# Redesigning an antibody Fv against a DUF448 protein

The target is a DUF448 domain-containing protein from Actinomycetota.

Target sequence (residues unprefixed): MTSERTCVGCRTRAPAELLLRVAIQGGSLRPGRNLPGRGAWLHPDLGCLNQAERRSAFGRALRHTGPIDTAGIRSHLEGLAPDRFAL

Starting Fv (heavy chain H: and light chain L:, each numbered sequentially): VH: EVQLVESGGGVVQPGGSLRLSCVASGFTLSKYSMNWVRQAPGKGLEWVAFVWLDGSVKYYAESVRGRFTISRDDSKNTVFLQMDSLRPEDTAIYYCAKLWSYADLGNPERRNYHWGQGTLVTVSS VL: QSALTQPASVSGSPGQSITISCTGTTSDVRNLVLVSWYQQHPGKAPKAIIFDVSKRPSGISNRFSGSKFGNTASLTISGLQAEDEADYYCAALLPNSRTLFGGGTKVTVL

A model of the two together, with the target as the first chain:
């Protein structure tokens, strides 16, 4: 079975192996395929993260009310691109 | 019809600067991430820079990091490449291009792939 | 050397089929799920002919087909014609929307 998921940022379907699964752990968004709770899927791209944040998509996808700390996912994505990028 | 038209190329000495412009017509630039790609004479394609559709994220090839700056002005449907501290190895045709980004894959409106005609940059003493 | 390896040249006679390979050689490119192909005639800008491994943009002949097996993507040109003589580049979409081009393959029609 080809397992596809929708990226919560750009709304594009992709094979799950290309996506990060993220879930809320104590108000913080963390990557992990085995994390408990409801998960969302995100392309490994800061642009998709920014788009999801702008749309408040994590709250809807994860059925979470209140602030969601995305700093951990941002740091994770920055580590996937070892070449420096301008901010 | 969709067009990307680059301008601003020319001949400069090493250490000089140029600013390239890419004017888009026939589509709304603010919906797309954009790229600069260069090709040295007789060589292959080299990706240079990327800017996300809202301008919030920019990436550069290691060979130009710290010297080149990509930017966009969506009110003018234009993408820019500021090139400082130019070197002879920067000599190339520079293309403005709409390529793949993660935001494009599931959207049929964004499946149109466009390259400009290129603008020549020559860095020689 | 490019992390996407293509043969420097491939040739064929009119009417034949040829295949151009594109192989990832580093950890960044070992997953070639998001591959595109570009055709470039001399003096012209590149043109997209394949995206998402195997899909053709509007207006591209069905003589061009793409596939992937393991860490190798392939472009096949069937019914080879003189106008197919050009340079062909594969490209991979990497994390953070970086695009990596292969070194290019010159196709010669004999």
């Amino acid at each position: 079975m080809t397992s596809e998921r929708t990226c919560v940022g750009c709304r594009t379907r992709a094979p799950a192996e290309l996506l990060l699964r993220v879930a809320i752990q104590g108000g913080s968004l963390r990557p992990g395929r085995n994390l408990p709770g409801r998960g969302a899927w995100l392309h490994p791209d800061l642009g998709c993260l920014n788009q999801a944040e702008r749309r408040s998509a994590f709250g809807r996808a994860l059925r979470h009310t209140g602030p969601i700390d995305t700093a951990g996912i941002r740091s994770h994505l920055e580590g996937l691109a070892p070449d420096r990028f301008a901010l | 019809e969709v067009q990307l038209v680059e301008s601003g190329g020319g001949v400069v000495q090493p250490g000089g600067s140029l600013r390239l412009s890419c004017v888009a017509s026939g589509f709304t630039l603010s919906k797309y991430s954009m790229n600069w790609v260069r090709q040295a004479p007789g060589k292959g394609l080299e990706w240079v820079a990327f800017v996300w559709l809202d301008g919030s994220v920019k990436y550069y090839a290691e060979s130009v990091r710290g010297r080149f700056t990509i930017s966009r002005d969506d009110s003018k449907n234009t993408v820019f490449l500021q090139m400082d501290s130019l070197r002879p190895e920067d000599t190339a045709i520079y293309y403005c291009a709409k390529l793949w980004s993660y935001a494009d894959l599931g959207n049929p409106e964004r499946r149109n792939y466009h390259w400009g005609q290129g603008t020549l940059v020559t860095v020689s003493s | 050397q490019s992390a996407l390896t293509q043969p420097a040249s491939v040739s064929g006679s009119p009417g034949q089929s040829i295949t151009i390979s594109c192989t990832g050689t580093t950890s960044d490119v070992r997953n070639l799920v998001l591959v595109s192909w570009y055709q470039q005639h001399p003096g012209k800008a590149p043109k997209a002919i394949i995206f998402d491994v195997s899909k053709r943009p509007s207006g591209i002949s069905n003589r061009f087909s793409g596939s992937k097996f393991g860490n190798t993507a392939s472009l096949t040109i069937s019914g080879l014609q003189a106008e197919d003589e050009a340079d062909y580049y594969c490209a991979a979409l990497l994390p953070n929307s970086r695009t990596l081009f292969g070194g290019g393959t010159k196709v010669t029609v004999l």

All structures and binding changes here are computed predictions, not measurements.

## L:L34F + L:P95G + L:R98I

With this mutant, interaction with the target is predicted to be strongly disfavoured. Originally, L:L34 rests against L18 and L:P95 against P44, while L:R98 has no stable partner. The mutant cannot be placed reliably. Trading proline for flexible glycine may loosen CDR-L3, though no swap is isolated. The starting design remains the incumbent.

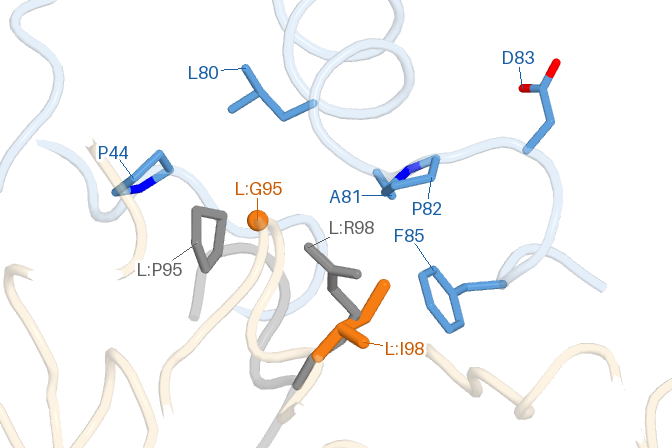
L:R98I and L:P95G near P44, L80 and F85, with old side chains gray, new ones orange and target residues blue. Dashes in these pictures mark polar contacts in a single prediction; some don't hold up in repeat predictions, and the text doesn't count them.

## H:V57K + H:L105I

Predicted binding deteriorates sharply versus the incumbent. H:V57 touches L46 and H:L105 touches T12 beforehand; afterwards, no dependable pose emerges. A charged lysine may be a poor neighbour for greasy L46.

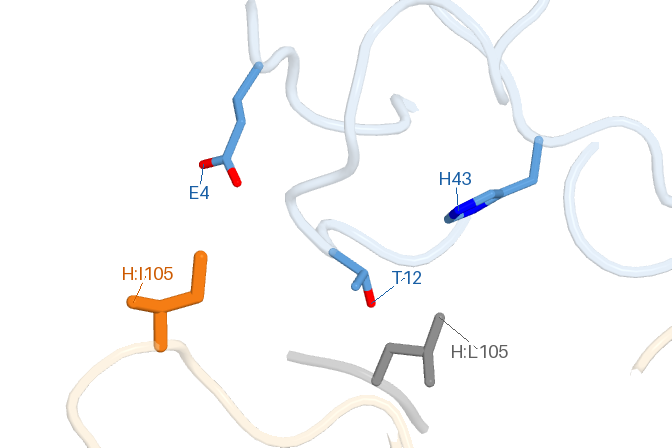
H:L105I overlaid on the incumbent's pose, near E4, T12 and H43.

## L:L34E + L:S97R + L:R98A

These swaps are predicted to be very detrimental to binding, and the new contacts are uncertain. In the incumbent, L:S97 hydrogen-bonds to D45 through both backbone and side chain. Arginine offers a complementary charge but may be too long, while glutamate at L:34 would bring a charge to hydrophobic L18.

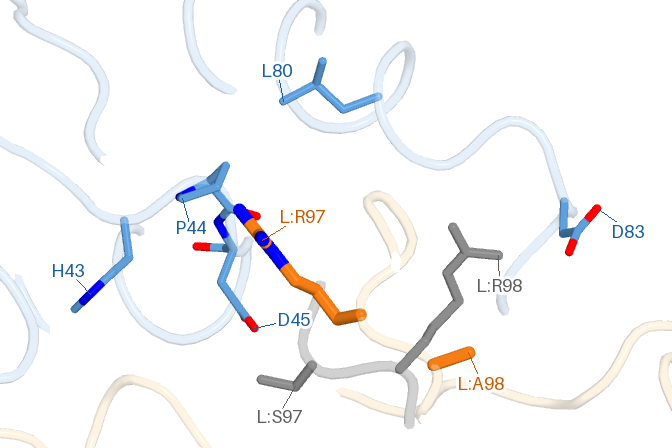
L:S97R and L:R98A overlaid on the incumbent's pose, near D45, L80 and D83.

## H:W52Y + L:T99V

This pair is predicted to leave binding about unchanged, so the incumbent stays. H:W52 lies against D45 and G47; in a shifted pose, the tyrosine meets G47, C48 and Q51. Backbone hydrogen bonds to H43 and T12 appear elsewhere, perhaps offsetting lost contacts with D45. Neither residue at L:99 engages the target steadily.

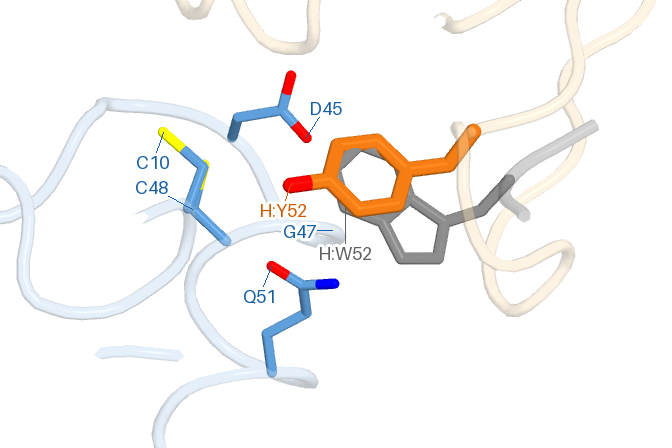
H:W52Y beside D45, G47, C48 and Q51.

## H:A103S + H:N112P + L:R98I

Modelled with the target, this mutant looks like a stronger binder and becomes the incumbent. Where arginine had no stable partner, L:I98 nestles against A81 and F85, a nonpolar patch that suits isoleucine. H:S103 turns alanine's glancing contact with C10 into packing, while H:112 makes no steady contact before or after.

The heavy chain also picks up the target's tail: H:Y59 meets L87, and H:Y60 and H:E62 form backbone hydrogen bonds with A86 and R84. L:P95 leaves P44, and L:S97 loses its backbone bond to D45. The isoleucine is a plausible contributor, but all three swaps arrive, and carry forward, together.

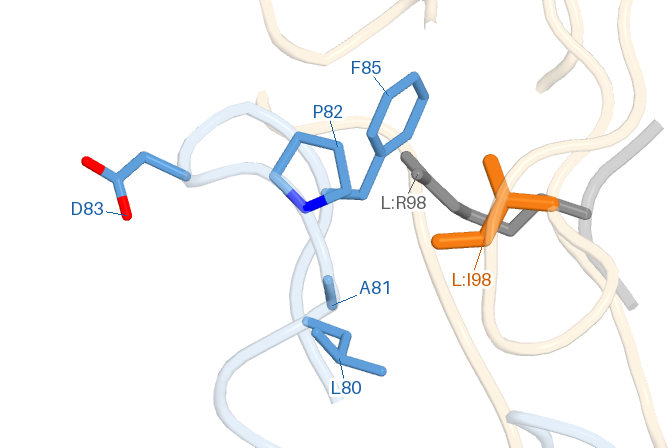
L:R98I beside A81, P82 and F85.

## H:W52L + L:I98R

Here, interaction is expected to be heavily disfavoured, and no trustworthy pose remains. The swaps remove the tryptophan from G47 and Q51 and the isoleucine from A81 and F85. Returning a charge to that nonpolar patch may hurt, but the leucine's share is unknown.

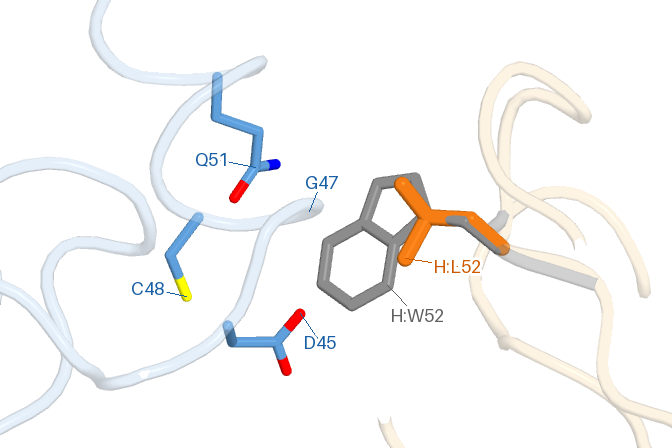
H:W52L overlaid on the incumbent's pose, near G47 and Q51.

## H:Y102D + L:L94I

Computed binding falls far below the incumbent's. H:Y102 spreads across H43, P44 and D45, whereas L:L94 only grazes P82 and F85. The mutant's placement is unresolved, but aspartate gives up the ring's broad surface and could repel D45.

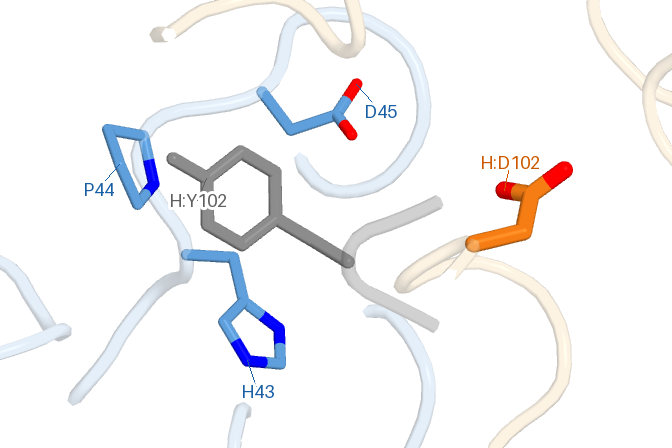
H:Y102D overlaid on the incumbent's pose, near H43, P44 and D45.

## L:P95T + L:S97N

Applied to the incumbent, this pair is predicted to be detrimental to binding. Threonine keeps proline's contact with L80, and asparagine, like serine, hydrogen-bonds to D45. Elsewhere, H:Y102 loses D45 and H:W52 gains C48. These small rearrangements do not clearly explain the decline.

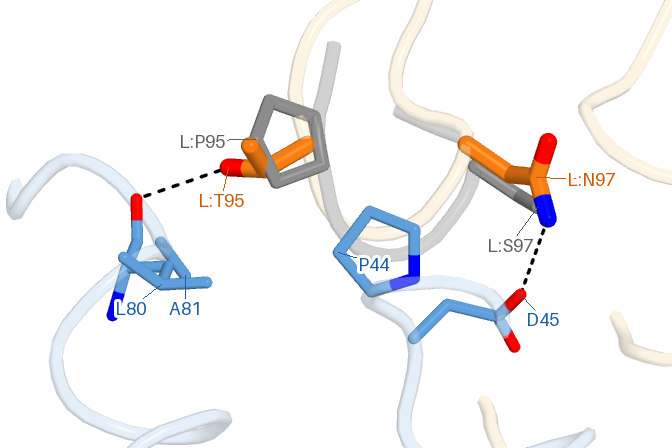
L:P95T and L:S97N beside P44, D45 and L80.

## H:K31S + H:Y32F + L:I98R

These swaps are predicted to weaken binding greatly. Neither CDR-H1 position holds the target before or after. Arginine at L:98 touches P82 instead of A81 and F85, and the heavy chain's backbone bonds to R84 and A86 vanish, although L:S97 regains its backbone bond to D45. This suggests that isoleucine helps secure the target's tail.

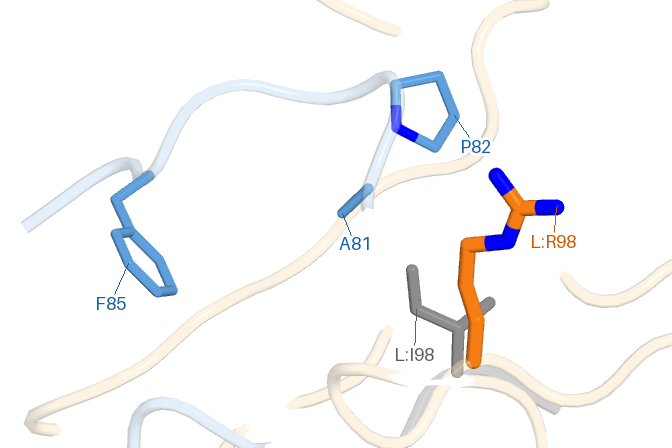
L:I98R beside A81, P82 and F85.

## L:D28I + L:S97Y

In the model, this mutant appears a much weaker binder, with no settled pose. L:D28 contacts P82 and forms a salt bridge with R84, which isoleucine cannot reproduce. Tyrosine may also be too bulky to take over serine's hydrogen bond to D45.

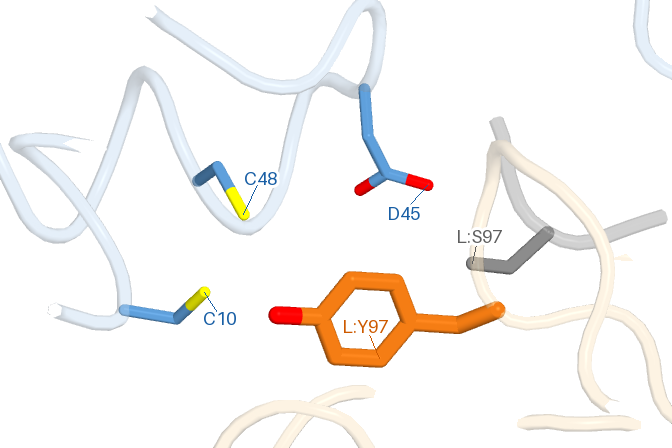
L:S97Y beside C10, D45 and C48.

## H:Y59F + L:L100T

With these swaps, the predicted interaction is strongly disfavoured. H:Y59 lies against A81 and L87, and L:L100 brushes R84 and F85. Losing a hydroxyl at one and hydrophobic bulk at the other might disturb the tail, but there are no reliable new contacts to explain so large a drop.

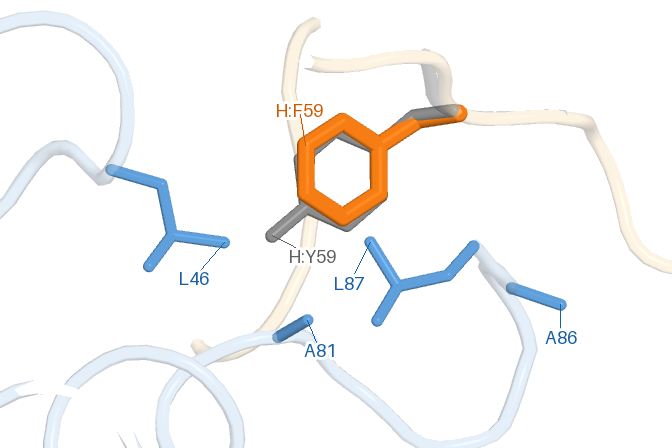
H:Y59F overlaid on the incumbent's pose, near L46, A81 and L87.

## H:W52Y + L:S97G

Modelled binding drops steeply against the incumbent, leaving the pose uncertain. Tyrosine retains a ring where H:W52 meets G47 and Q51, and was tolerated in an earlier mutant. Suspicion therefore falls on glycine, which lacks the hydroxyl that L:S97 offers D45.

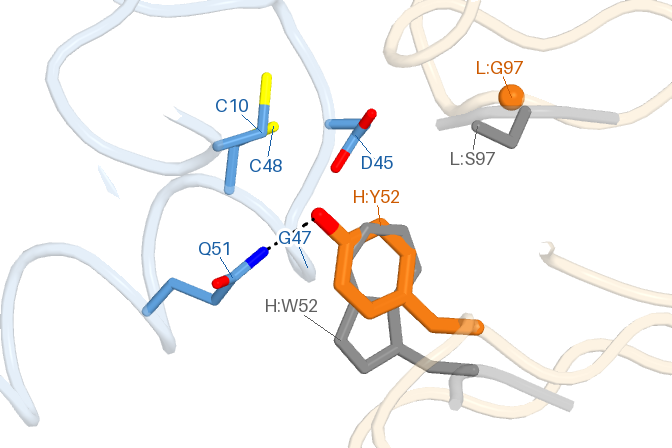
H:W52Y and L:S97G beside D45, G47 and Q51.

## H:W52L + H:L53F

This pair is predicted to benefit binding, and both swaps join the incumbent. H:L52 keeps the tryptophan's contact with G47 but gives up Q51. Next door, where leucine only skimmed Q51, H:F53 covers both G47 and Q51. Glycine has no side chain, so it can let a flat ring approach the helix closely.

H:D54 gains a hydrogen bond to N50, L:N96 gains packing against L46, and L:S97 recovers its backbone bond to D45. Packing of H:S103 on C10 and L:L34 on L18 is lost. Moving the aromatic one position along may seat CDR-H2 better, though neither swap is tested alone.

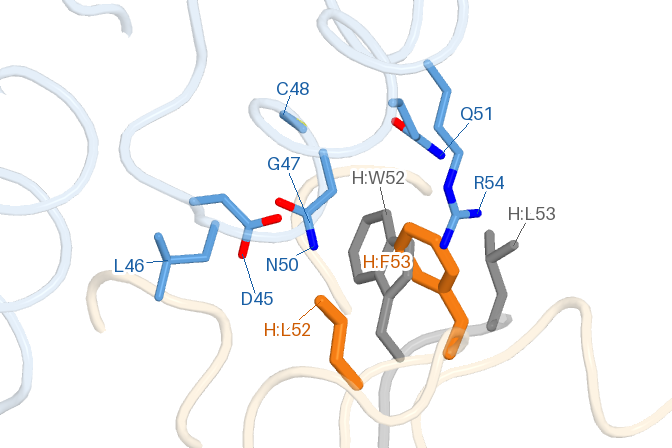
H:W52L and H:L53F beside G47, N50 and Q51.

## H:L52Y + H:S103Y + L:P95I

The calculation predicts much weaker binding and gives no credible placement. In the incumbent, H:L52 meets G47, L:P95 meets L80, and H:S103 lightly touches C10, C48 and Q51. Two added rings may crowd the helix, and losing proline may alter CDR-L3.

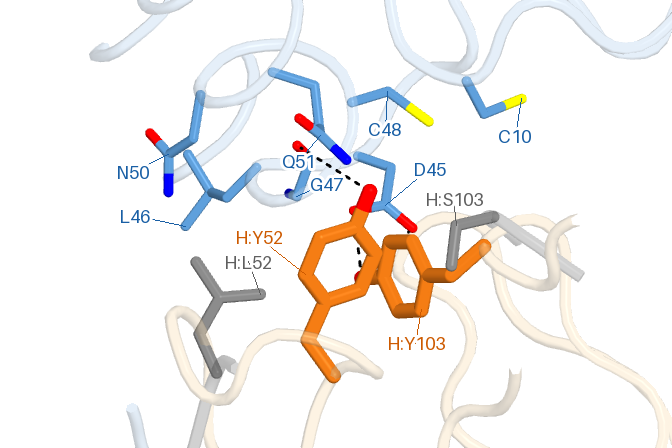
H:S103Y and H:L52Y beside C10, G47, C48 and Q51.

## H:V57I + H:Y102F + L:P95L

Modelled in complex, this mutant seems a far weaker binder. Yet H:I57 still meets L46, H:F102 keeps H43 and D45, and L:L95 keeps L80 while adding P44. L:N96 loses its packing against L46, but the contacts hardly account for the size of the decline.

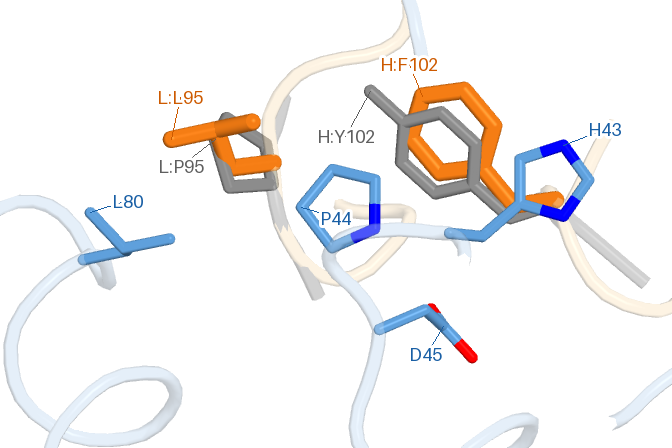
H:Y102F and L:P95L beside H43, P44, D45 and L80.

## H:D54E + H:Y59L + L:N96T

Interaction is predicted to be heavily disfavoured here, with no firm pose. H:D54 hydrogen-bonds to N50 and forms a salt bridge with R54. L:N96 bonds to the backbones of P44, L46 and L77, while H:Y59 now only grazes L46 and A81. Hydrogen bonds depend on geometry, so longer glutamate and shorter, branched threonine may miss their partners.

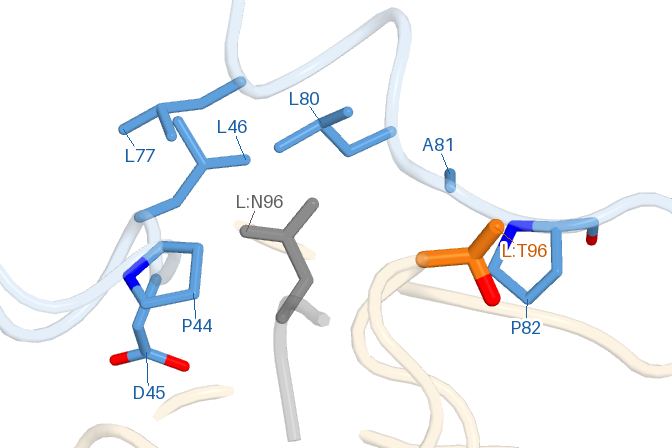
L:N96T overlaid on the incumbent's pose, near P44, L46 and L77.

## H:V57I + H:L105D + L:T26R

Predicted binding deteriorates severely versus the incumbent. Beforehand, H:V57 sits against L46, H:L105 brushes H43, and L:T26 has no regular partner. Without a reliable new pose the cause is unclear, although H:V57I also features in an earlier large decline.

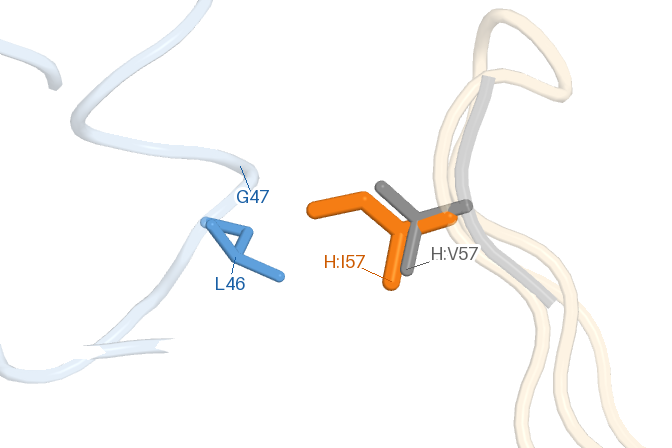
H:V57I overlaid on the incumbent's pose, near L46 and G47.

## H:L52H + H:Y102F + L:S97Y

These swaps are expected to be highly detrimental to binding, so the incumbent stands. They alter the partners of G47 (H:L52), H43 (H:Y102) and D45 (H:Y102 and L:S97), and the resulting contacts are unresolved. Tyrosine may again be too large at L:97, but the other swaps could contribute.

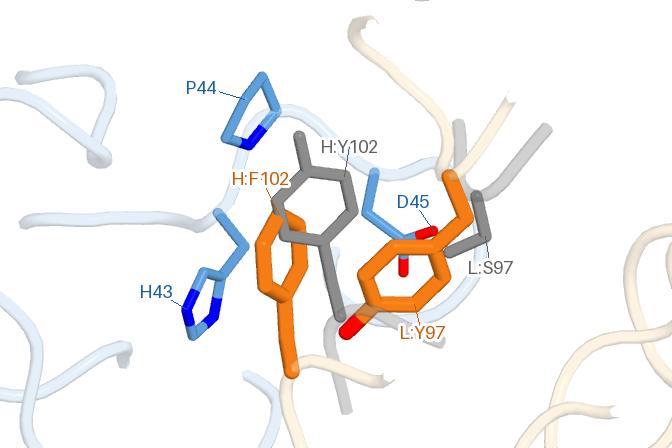
H:Y102F and L:S97Y beside H43, P44 and D45.

## The final design

The best design carries H:W52L + H:L53F + H:A103S + H:N112P + L:R98I. Its predicted binding is far better than the starting design's, with moderate confidence in the modelled interface.

Final sequence: VH: EVQLVESGGGVVQPGGSLRLSCVASGFTLSKYSMNWVRQAPGKGLEWVAFVLFDGSVKYYAESVRGRFTISRDDSKNTVFLQMDSLRPEDTAIYYCAKLWSYSDLGNPERRPYHWGQGTLVTVSS VL: QSALTQPASVSGSPGQSITISCTGTTSDVRNLVLVSWYQQHPGKAPKAIIFDVSKRPSGISNRFSGSKFGNTASLTISGLQAEDEADYYCAALLPNSITLFGGGTKVTVL

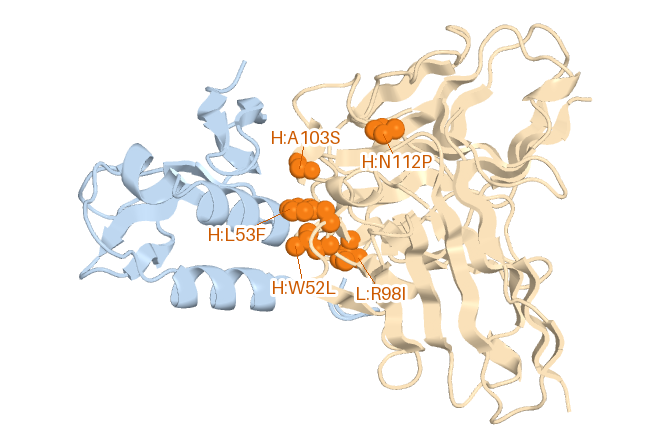
The final complex, with the target pale blue, the binder pale orange and side chains that differ from the start as orange spheres.

## What this target wants

The predictions favour a binder centred on the H43 to D45 loop and the helix that follows. At the loop, they favour compact polar side chains, L:N96 for the target's backbone and L:S97 for D45, with aromatic H:Y102 across H43 and D45. Along the helix, they favour H:L52 and the H:F53 ring over G47, small hydrophobic H:V57 on L46, polar H:S56 at N50, and acidic H:D54 at N50 and R54.

Nonpolar L:V33 and L:P95 cover L18 and L80. Isoleucine also appears preferable to arginine at L:98, although its packing on the tail is not among the final model's main contacts.

Because every mutant combines swaps, these preferences are inferences. The predictions argue against replacing L:S97 or L:P95, putting charges at hydrophobic contacts, and assuming that a similar side chain will preserve a hydrogen-bond network.